Side-chain changes in a minibinder against the hydrolase PAE2160

The target is the UPF0173 metal-dependent hydrolase PAE2160 from Pyrobaculum aerophilum: MQIKWFGHAAFMVEVGGARLLIDPWISNPLSPATPQDVINARPTHIMITHDHFDHMGEAVDIAKATKAPIVGTFELTLEVAEKGIPEAQTMPMNIGGTIKLGDGIELYMTPALHTANRGAPSGFVIATPEGTVYHAGDTALFRDMELIGELYDIDVALLPIGSVFTMGPREAAIATQLLRARRVVPMHYNTFPLIKQDPEDFKARVEAVSRAKVFVMKPGDVLKV

The starting design is a helical minibinder of 63 residues: MTEYEKVKEAFKELYVEKLRAYGVDDADDWVAENEAVVEFMVDTFYEETTDPAEIVRKVFAQQ

Backbone model:
């Protein structure tokens, strides 16, 4: 299983025949890729945690070019349908639900304590035979992260650390413990001027209080799980 | 200048002002260096509103 970071909250998870594109703001300031590079990579699914511009990004354009289904809350799938995505190319789900993609791949939609224009903000657990990834989306720290860690053995958690609008490093270190995550990748930092963080300070904080390992990825890096 | 270009220039000024209120001393430099991101931000909301102050509020809330 491979996890590629495009910067901000944009990731691709490759496992078996699945290429799961998450929160594809590919043109973010940190990104080494273009939307066309991602189109050429042929995502099989486009997963969107919420409809803020820095997560929705180029999802509609990529979906039109690739015909990949868009996975999100029911209200988010209505929103992309209004933007010209055929309803048959949407996979609505809701917070607390699961869908199966085949080959032992399960998507679980988690809560997120944030905001959205339409519907509710969410995260995703991607449970596979090769490992389990949690993409938190944008969120505050919340106690029910402990329940997520009870339901799934999380190999990699992708956690926002930008502060101001999401968890900062202090809150994300506690989230790591609640989730019982084996590895953590910080995301959603240094993209905008207000969310400047030193990811090495976050790494030191997490590793001082837990057995978790922090992997400070550069945009364009691939983490093998 | 087109209406769009006037809105974009007003957006830049107001966004810089907002960032400075939060202690971002190099806000002008960031906006100048990230023109494509600025255009993405304005384009995202332009069909909903042409009021640059409203665009700044929506963008700022969604970072």
């Amino acid at each position: 299983m491979q996890i590629k970071w495009f910067g901000h909250a944009a990731f691709m998870v490759e496992v078996g025949g699945a290429r799961l594109l998450i929160d594809p703001w590919i043109s973010n300031p940190l990104s080494p890729a273009t939307p066309q590079d991602v189109i050429n990579a042929r995502p099989t699914h486009i997963m969107i945690t919420h409809d803020h511009f820095d997560h929705m990004g180029e999802a509609v354009d990529i979906a039109k070019a690739t015909k990949a289904p868009i996975v999100g809350t029911f209200e988010l799938t209505l929103e992309v349908a209004e933007k010209g995505i055929p309803e048959a190319q949407t996979m609505p789900m809701n917070i607390g639900g699961t869908i199966k993609l085949g080959d032992g791949i399960e998507l679980y939609m988690t809560p997120a304590l944030h905001t959205a224009n339409r519907g509710a903000p969410s995260g995703f657990v991607i449970a596979t035979p090769e490992g389990t990834v949690y993409h938190a989306g944008d969120t505050a720290l919340f106690r029910d992260m402990e329940l997520i860690g009870e339901l799934y053995d999380i190999d990699v958690a992708l956690l926002p650390i930008g502060s101001v609008f999401t968890m900062g490093p202090r809150e994300a270190a506690i989230a790591t413990q609640l989730l019982r995550a084996r590895r953590v990748v910080p995301m959603h930092y240094n993209t905008f001027p207000l969310i400047k963080q030193d990811p090495e300070d976050f790494k030191a904080r997490v590793e001082a209080v837990s057995r978790a390992k922090v992997f400070v990825m550069k945009p364009g890096d691939v983490l093998k799980v | 200048m087109t209406e769009y270009e006037k809105v974009k220039e007003a957006f830049k000024e107001l966004y810089v002002e907002k960032l400075r209120a939060y202690g971002v001393d190099d806000a002008d430099d960031w906006v100048a260096e990230n023109e494509a991101v600025v255009e993405f931000m304005v384009d995202t909301f332009y069909e909903e509103t042409t009021d640059p102050a409203e665009i700044v509020r929506k963008v700022f809330a969604q970072q």

The site consists mostly of target loops, which present nonpolar side chains such as W25, F53, F165, F192, P193 and L194 alongside the polar H52 and N117. Binder residues L19, Y22, V24 and W30 cover the target stretch from F192 to L194. The binder's third helix lies against target W25, P29 and F53, and its C-terminal end reaches H52, F53, N117 and F165.

All structures and outcomes here are model predictions, so experiments might show something different. Each mutant is compared with the parent sequence, meaning the best design up to that point.

1. Y22R replaces a tyrosine in the binder's first helix that rests on target L194. Against the parent sequence, the change is predicted to give a better binder, and it is carried forward. R22 still touches L194, probably through the hydrocarbon part of its side chain, while binder F60 loses contact with target F165. These contacts do not explain the gain.

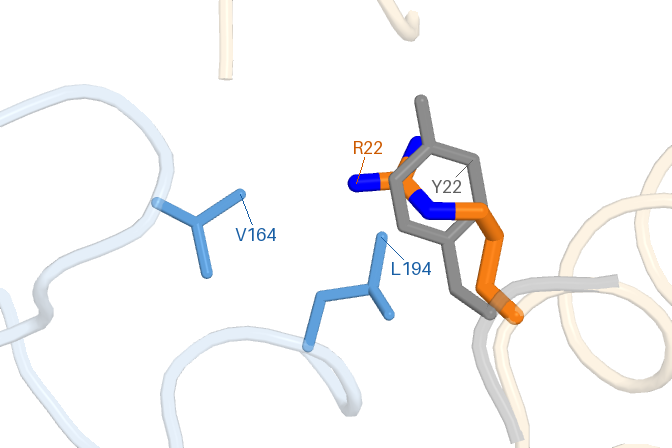
Y22R is shown near target V164 and L194, with the old side chain in gray, the new one in orange and target residues in blue. These views use one predicted model apiece and draw its polar contacts as dashes; a bond that most other predictions lack is treated as absent in the text.

2. T44F and Q63F alter a third-helix threonine that grazes target F53 and the terminal glutamine, which lies against target F165 and F192. In the model, this mutant behaves much like the parent sequence, which is retained. F44 meets target F53 and M56, while F63 adds F53 and forms backbone hydrogen bonds with target H52 and H114. Binder L19, R22 and M41 lose contacts, which may offset the additions.

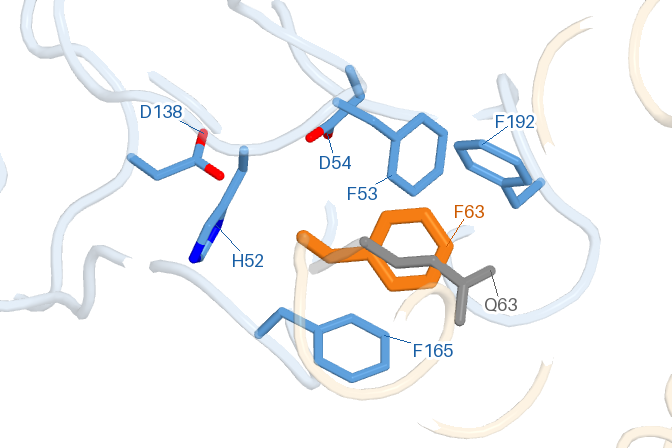
Q63F is shown with target H52, F53, D54, D138, F165 and F192.

3. F40Y adds a hydroxyl to a third-helix ring that sits against target W25, F53 and G57. Predicted binding moves neither up nor down, so F40 stays. The tyrosine keeps W25 and F53, gives up G57 and hydrogen-bonds to the F53 backbone. The ring common to both residues probably does most of the work.

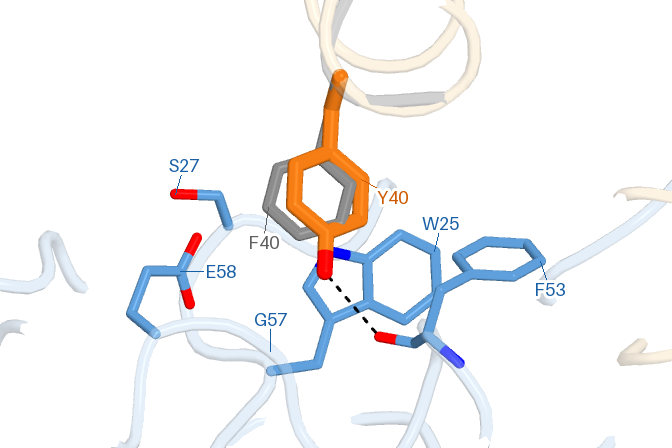
F40Y appears beside target W25, S27, F53, G57 and E58.

4. M41F and F60V change a third-helix methionine touching target F53 and F192 and a fourth-helix phenylalanine touching target L194. The mutant is expected to associate less readily than the parent sequence and is set aside. F41 adds target W25, but V60 only brushes F165 and L194, and binder W30, V37 and F40 all lose contacts. A rigid ring at 41 may displace its neighbours, though this pair cannot separate that effect from the shortening at 60.

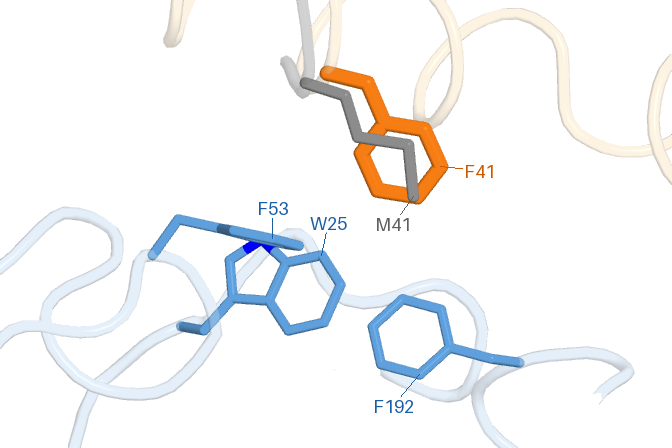
M41F is drawn with target W25, F53 and F192.

5. Q62S and Q63N shorten the binder's last two side chains. Q62 lies against target H52 and F53 and hydrogen-bonds to N117 and the F53 backbone, while Q63 touches F165 and F192. The pair is predicted to leave binding about unchanged, and the parent sequence stands. S62 keeps the packing without the hydrogen bonds, and N63 gives up F192 but gains a backbone hydrogen bond with target H114. The bonds made by Q62 thus seem dispensable, or at least replaceable.

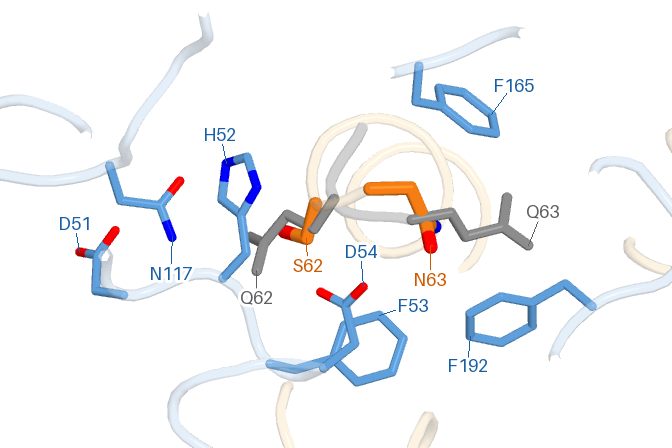
Q62S and Q63N are shown among target D51, H52, F53, D54, N117, F165 and F192.

6. V24I enlarges a binder loop residue resting on target P193 and L194, and M41Y replaces the methionine against target F53 and F192. The mutant is modelled as a severely compromised binder relative to the parent sequence, and neither change is kept. Both new residues retain their partners, but binder L19 loses target P193 and binder W30 loses target F192. Crowding is a plausible cause, at either position or both.

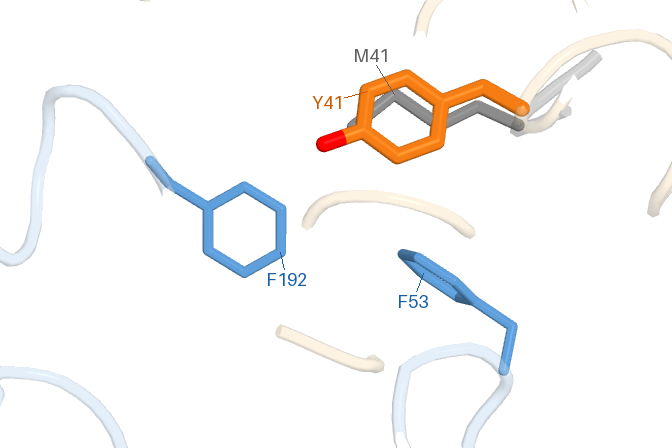
M41Y appears with target F53 and F192.

7. F60S removes the fourth-helix ring that leans on target L194. Per the model, binding stays about level with the parent sequence, which remains in place. S60 only skims target F165, binder Q63 picks up target F53, and binder L19 loses target P193. The ring at 60 appears unnecessary, which makes M41F the likelier source of the loss in mutant 4, although serine and valine need not act alike.

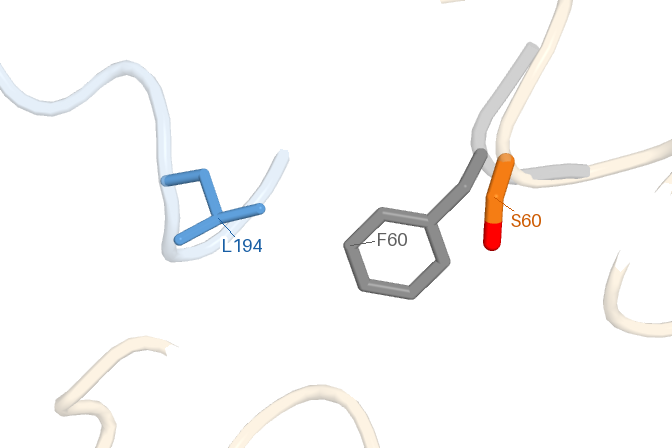
F60S is drawn beside target L194.

8. V24Y and N34L change two binder loop residues, the valine on target P193 and L194 and an asparagine that just reaches target P29. This mutant is predicted to associate far less readily than the parent sequence and is dropped. Y24 keeps the same partners and L34 settles against P29, while binder L19 loses P193. The contacts alone do not account for so large a loss. Mutant 6 also enlarges residue 24, which suggests limited room there, but neither mutant isolates that change.

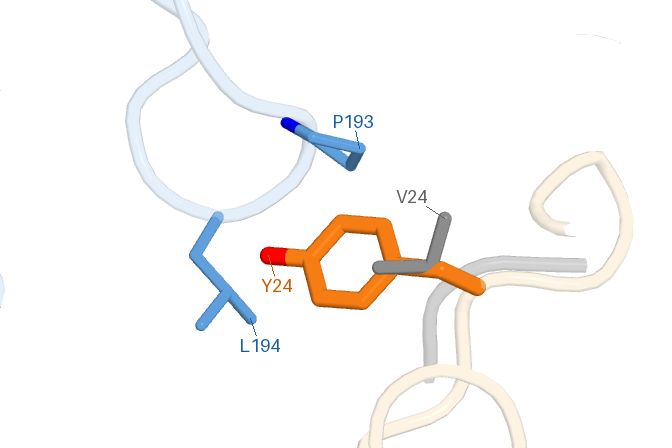
V24Y is shown with target P193 and L194.

9. F40W puts a larger ring where the binder meets target W25, F53 and G57. The change is computed to leave the binder about as good as the parent sequence, so it is not adopted. W40 also reaches target S27 and E58 and hydrogen-bonds to E58, but binder M41 loses target F192 and binder Q62 loses its bond to N117. Position 40 seems to accept any of the three aromatic residues tried, with no net reward for an added hydrogen bond.

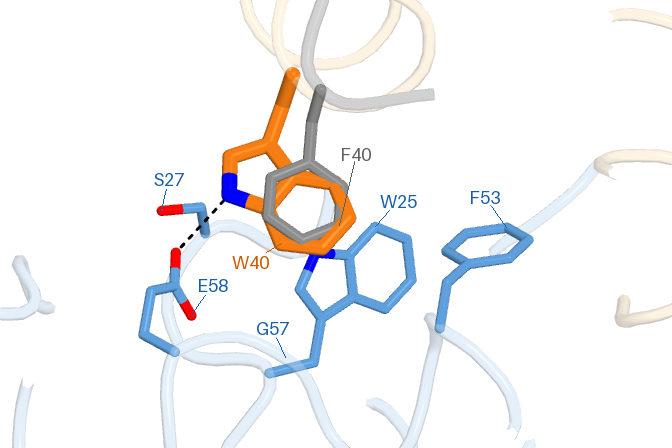
F40W appears among target W25, S27, F53, G57 and E58.

10. Q62W and Q63N replace the glutamine bonded to target N117 and the F53 backbone, along with its neighbour on target F165 and F192. In the model, the mutant behaves as a poorer binder than the parent sequence and is discarded. W62 touches H52, F53 and N117 without hydrogen bonds, while N63 keeps its partners and makes backbone hydrogen bonds with target H52 and H114. Mutant 5 differs only in having serine at 62, so the loss points to tryptophan. Serine lacks the same bonds, making bulk in this partly polar spot the likelier problem.

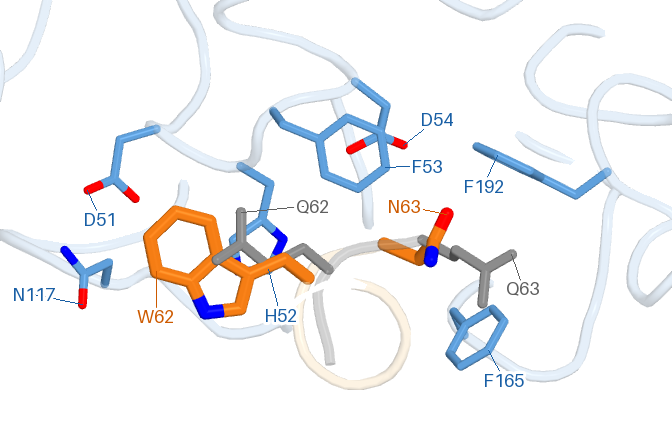
Q62W and Q63N are drawn with target D51, H52, F53, D54, N117, F165 and F192.

11. V37A trims a third-helix valine lying on target W25 and P29, and Q63M replaces the terminal glutamine on target F165 and F192. Predicted binding moves upward, and both changes enter the parent sequence. A37 keeps only P29, while M63 adds target F53. Binder W30 and N34 now rest on P29, and binder Q62 gains a backbone hydrogen bond with target H52. Alanine may let the binder settle closer, and methionine may suit the aromatic cluster, but this mutant cannot apportion the credit.

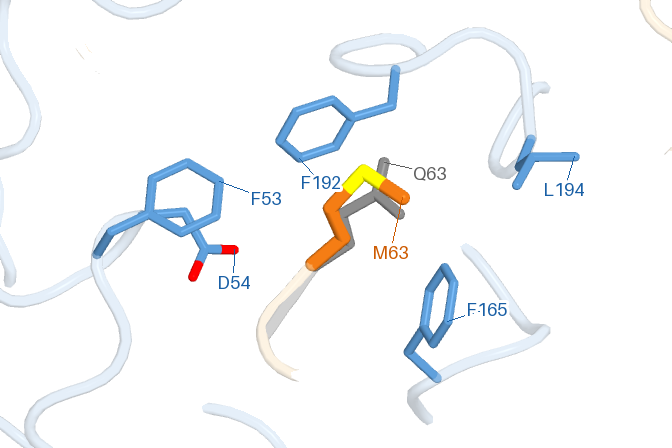
Q63M is shown with target F53, D54, F165, F192 and L194.

12. V24A shrinks the loop valine on target P193 and L194, and W30Y replaces a second-helix tryptophan on target P29, F192 and P193. The mutant is expected to associate slightly more readily than the parent sequence, and both changes are kept. A24 makes only glancing contact, and binder L19 regains P193. Y30 holds the tryptophan's partners, adds target T191 and hydrogen-bonds to its backbone. The small gain could come from that bond, from extra room at 24, or from both.

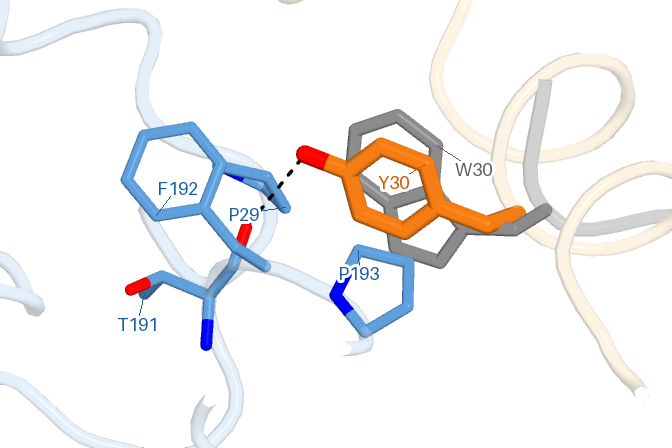
W30Y appears beside target P29, T191, F192 and P193.

13. M41A cuts back the methionine that spans target F53 and F192. Against the parent sequence, this is predicted to give a poorer binder, so M41 stays. A41 scarcely reaches F53. Although binder A24 gains target P193, binder M63 loses F53 and binder Q62 loses its backbone bond with H52. Methionine probably fills the space between the target rings and helps seat the binder's C-terminal end.

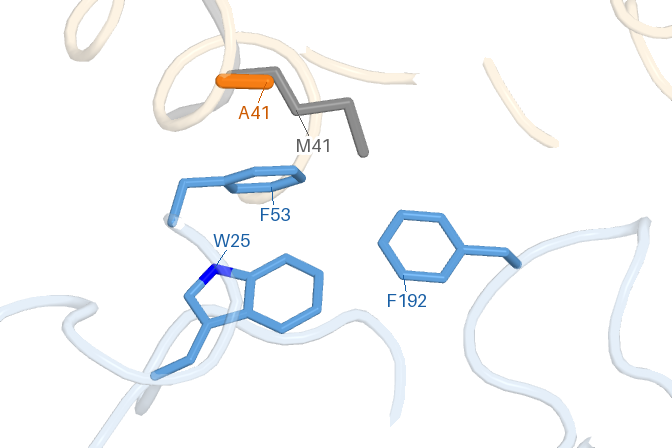
M41A is drawn with target W25, F53 and F192.

14. M63Q restores glutamine in place of the methionine touching target F53, F165 and F192. The mutant is modelled as roughly equivalent to the parent sequence, which keeps M63. Q63 holds F165 and F192 but not F53, binder T44 gains F53, and binder Q62 loses its backbone bond with target H52. Methionine therefore seems to add little here. This hints that V37A drives the gain in mutant 11, although positions 24 and 30 have changed since.

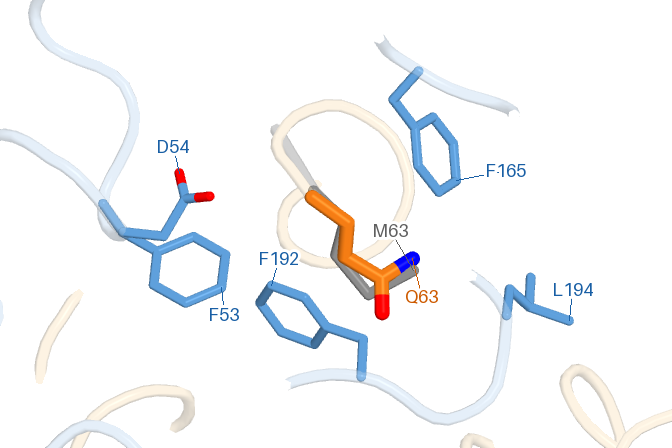
M63Q is shown among target F53, D54, F165, F192 and L194.

The best design overall is mutant 12, which carries Y22R, V24A, W30Y, V37A and Q63M: MTEYEKVKEAFKELYVEKLRARGADDADDYVAENEAAVEFMVDTFYEETTDPAEIVRKVFAQM

It is predicted to bind far better than the starting design. Its interface is modelled with confidence and also includes a salt bridge between binder D26 and target K196.

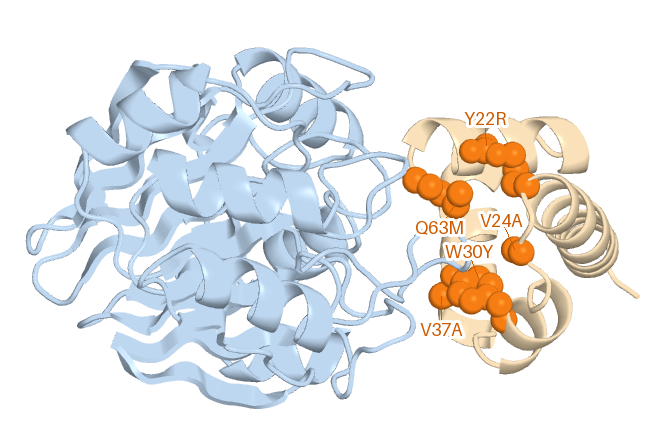
The whole final complex is shown with the target in pale blue, the binder in pale orange and the side chains that differ from the start as orange spheres.

For this target, the predictions favor a close nonpolar fit around F53 and the F192 to L194 loop. Binder F40, M41, F45 and V59 gather around target F53, while binder L19, R22, Y30 and F60 cover the loop. Position 40 does equally well with F, Y or W. Position 41 appears to need a long, flexible, nonpolar side chain, since alanine lowers predicted binding, as do both double mutants with a ring there.

Around that core, the predictions favor arginine over tyrosine at binder position 22. On the evidence of paired changes, they also favor small residues at 24 and 37 and a tyrosine at 30 that can reach the target backbone. Positions 60 and 63 are tolerant, and 62 accepts the polar residues glutamine and serine. The predictions argue against tryptophan at 62 and, less certainly, against added bulk at 24 or 41. Extra contacts or hydrogen bonds often bring no predicted gain, so each change has to be judged by the fit of the whole interface.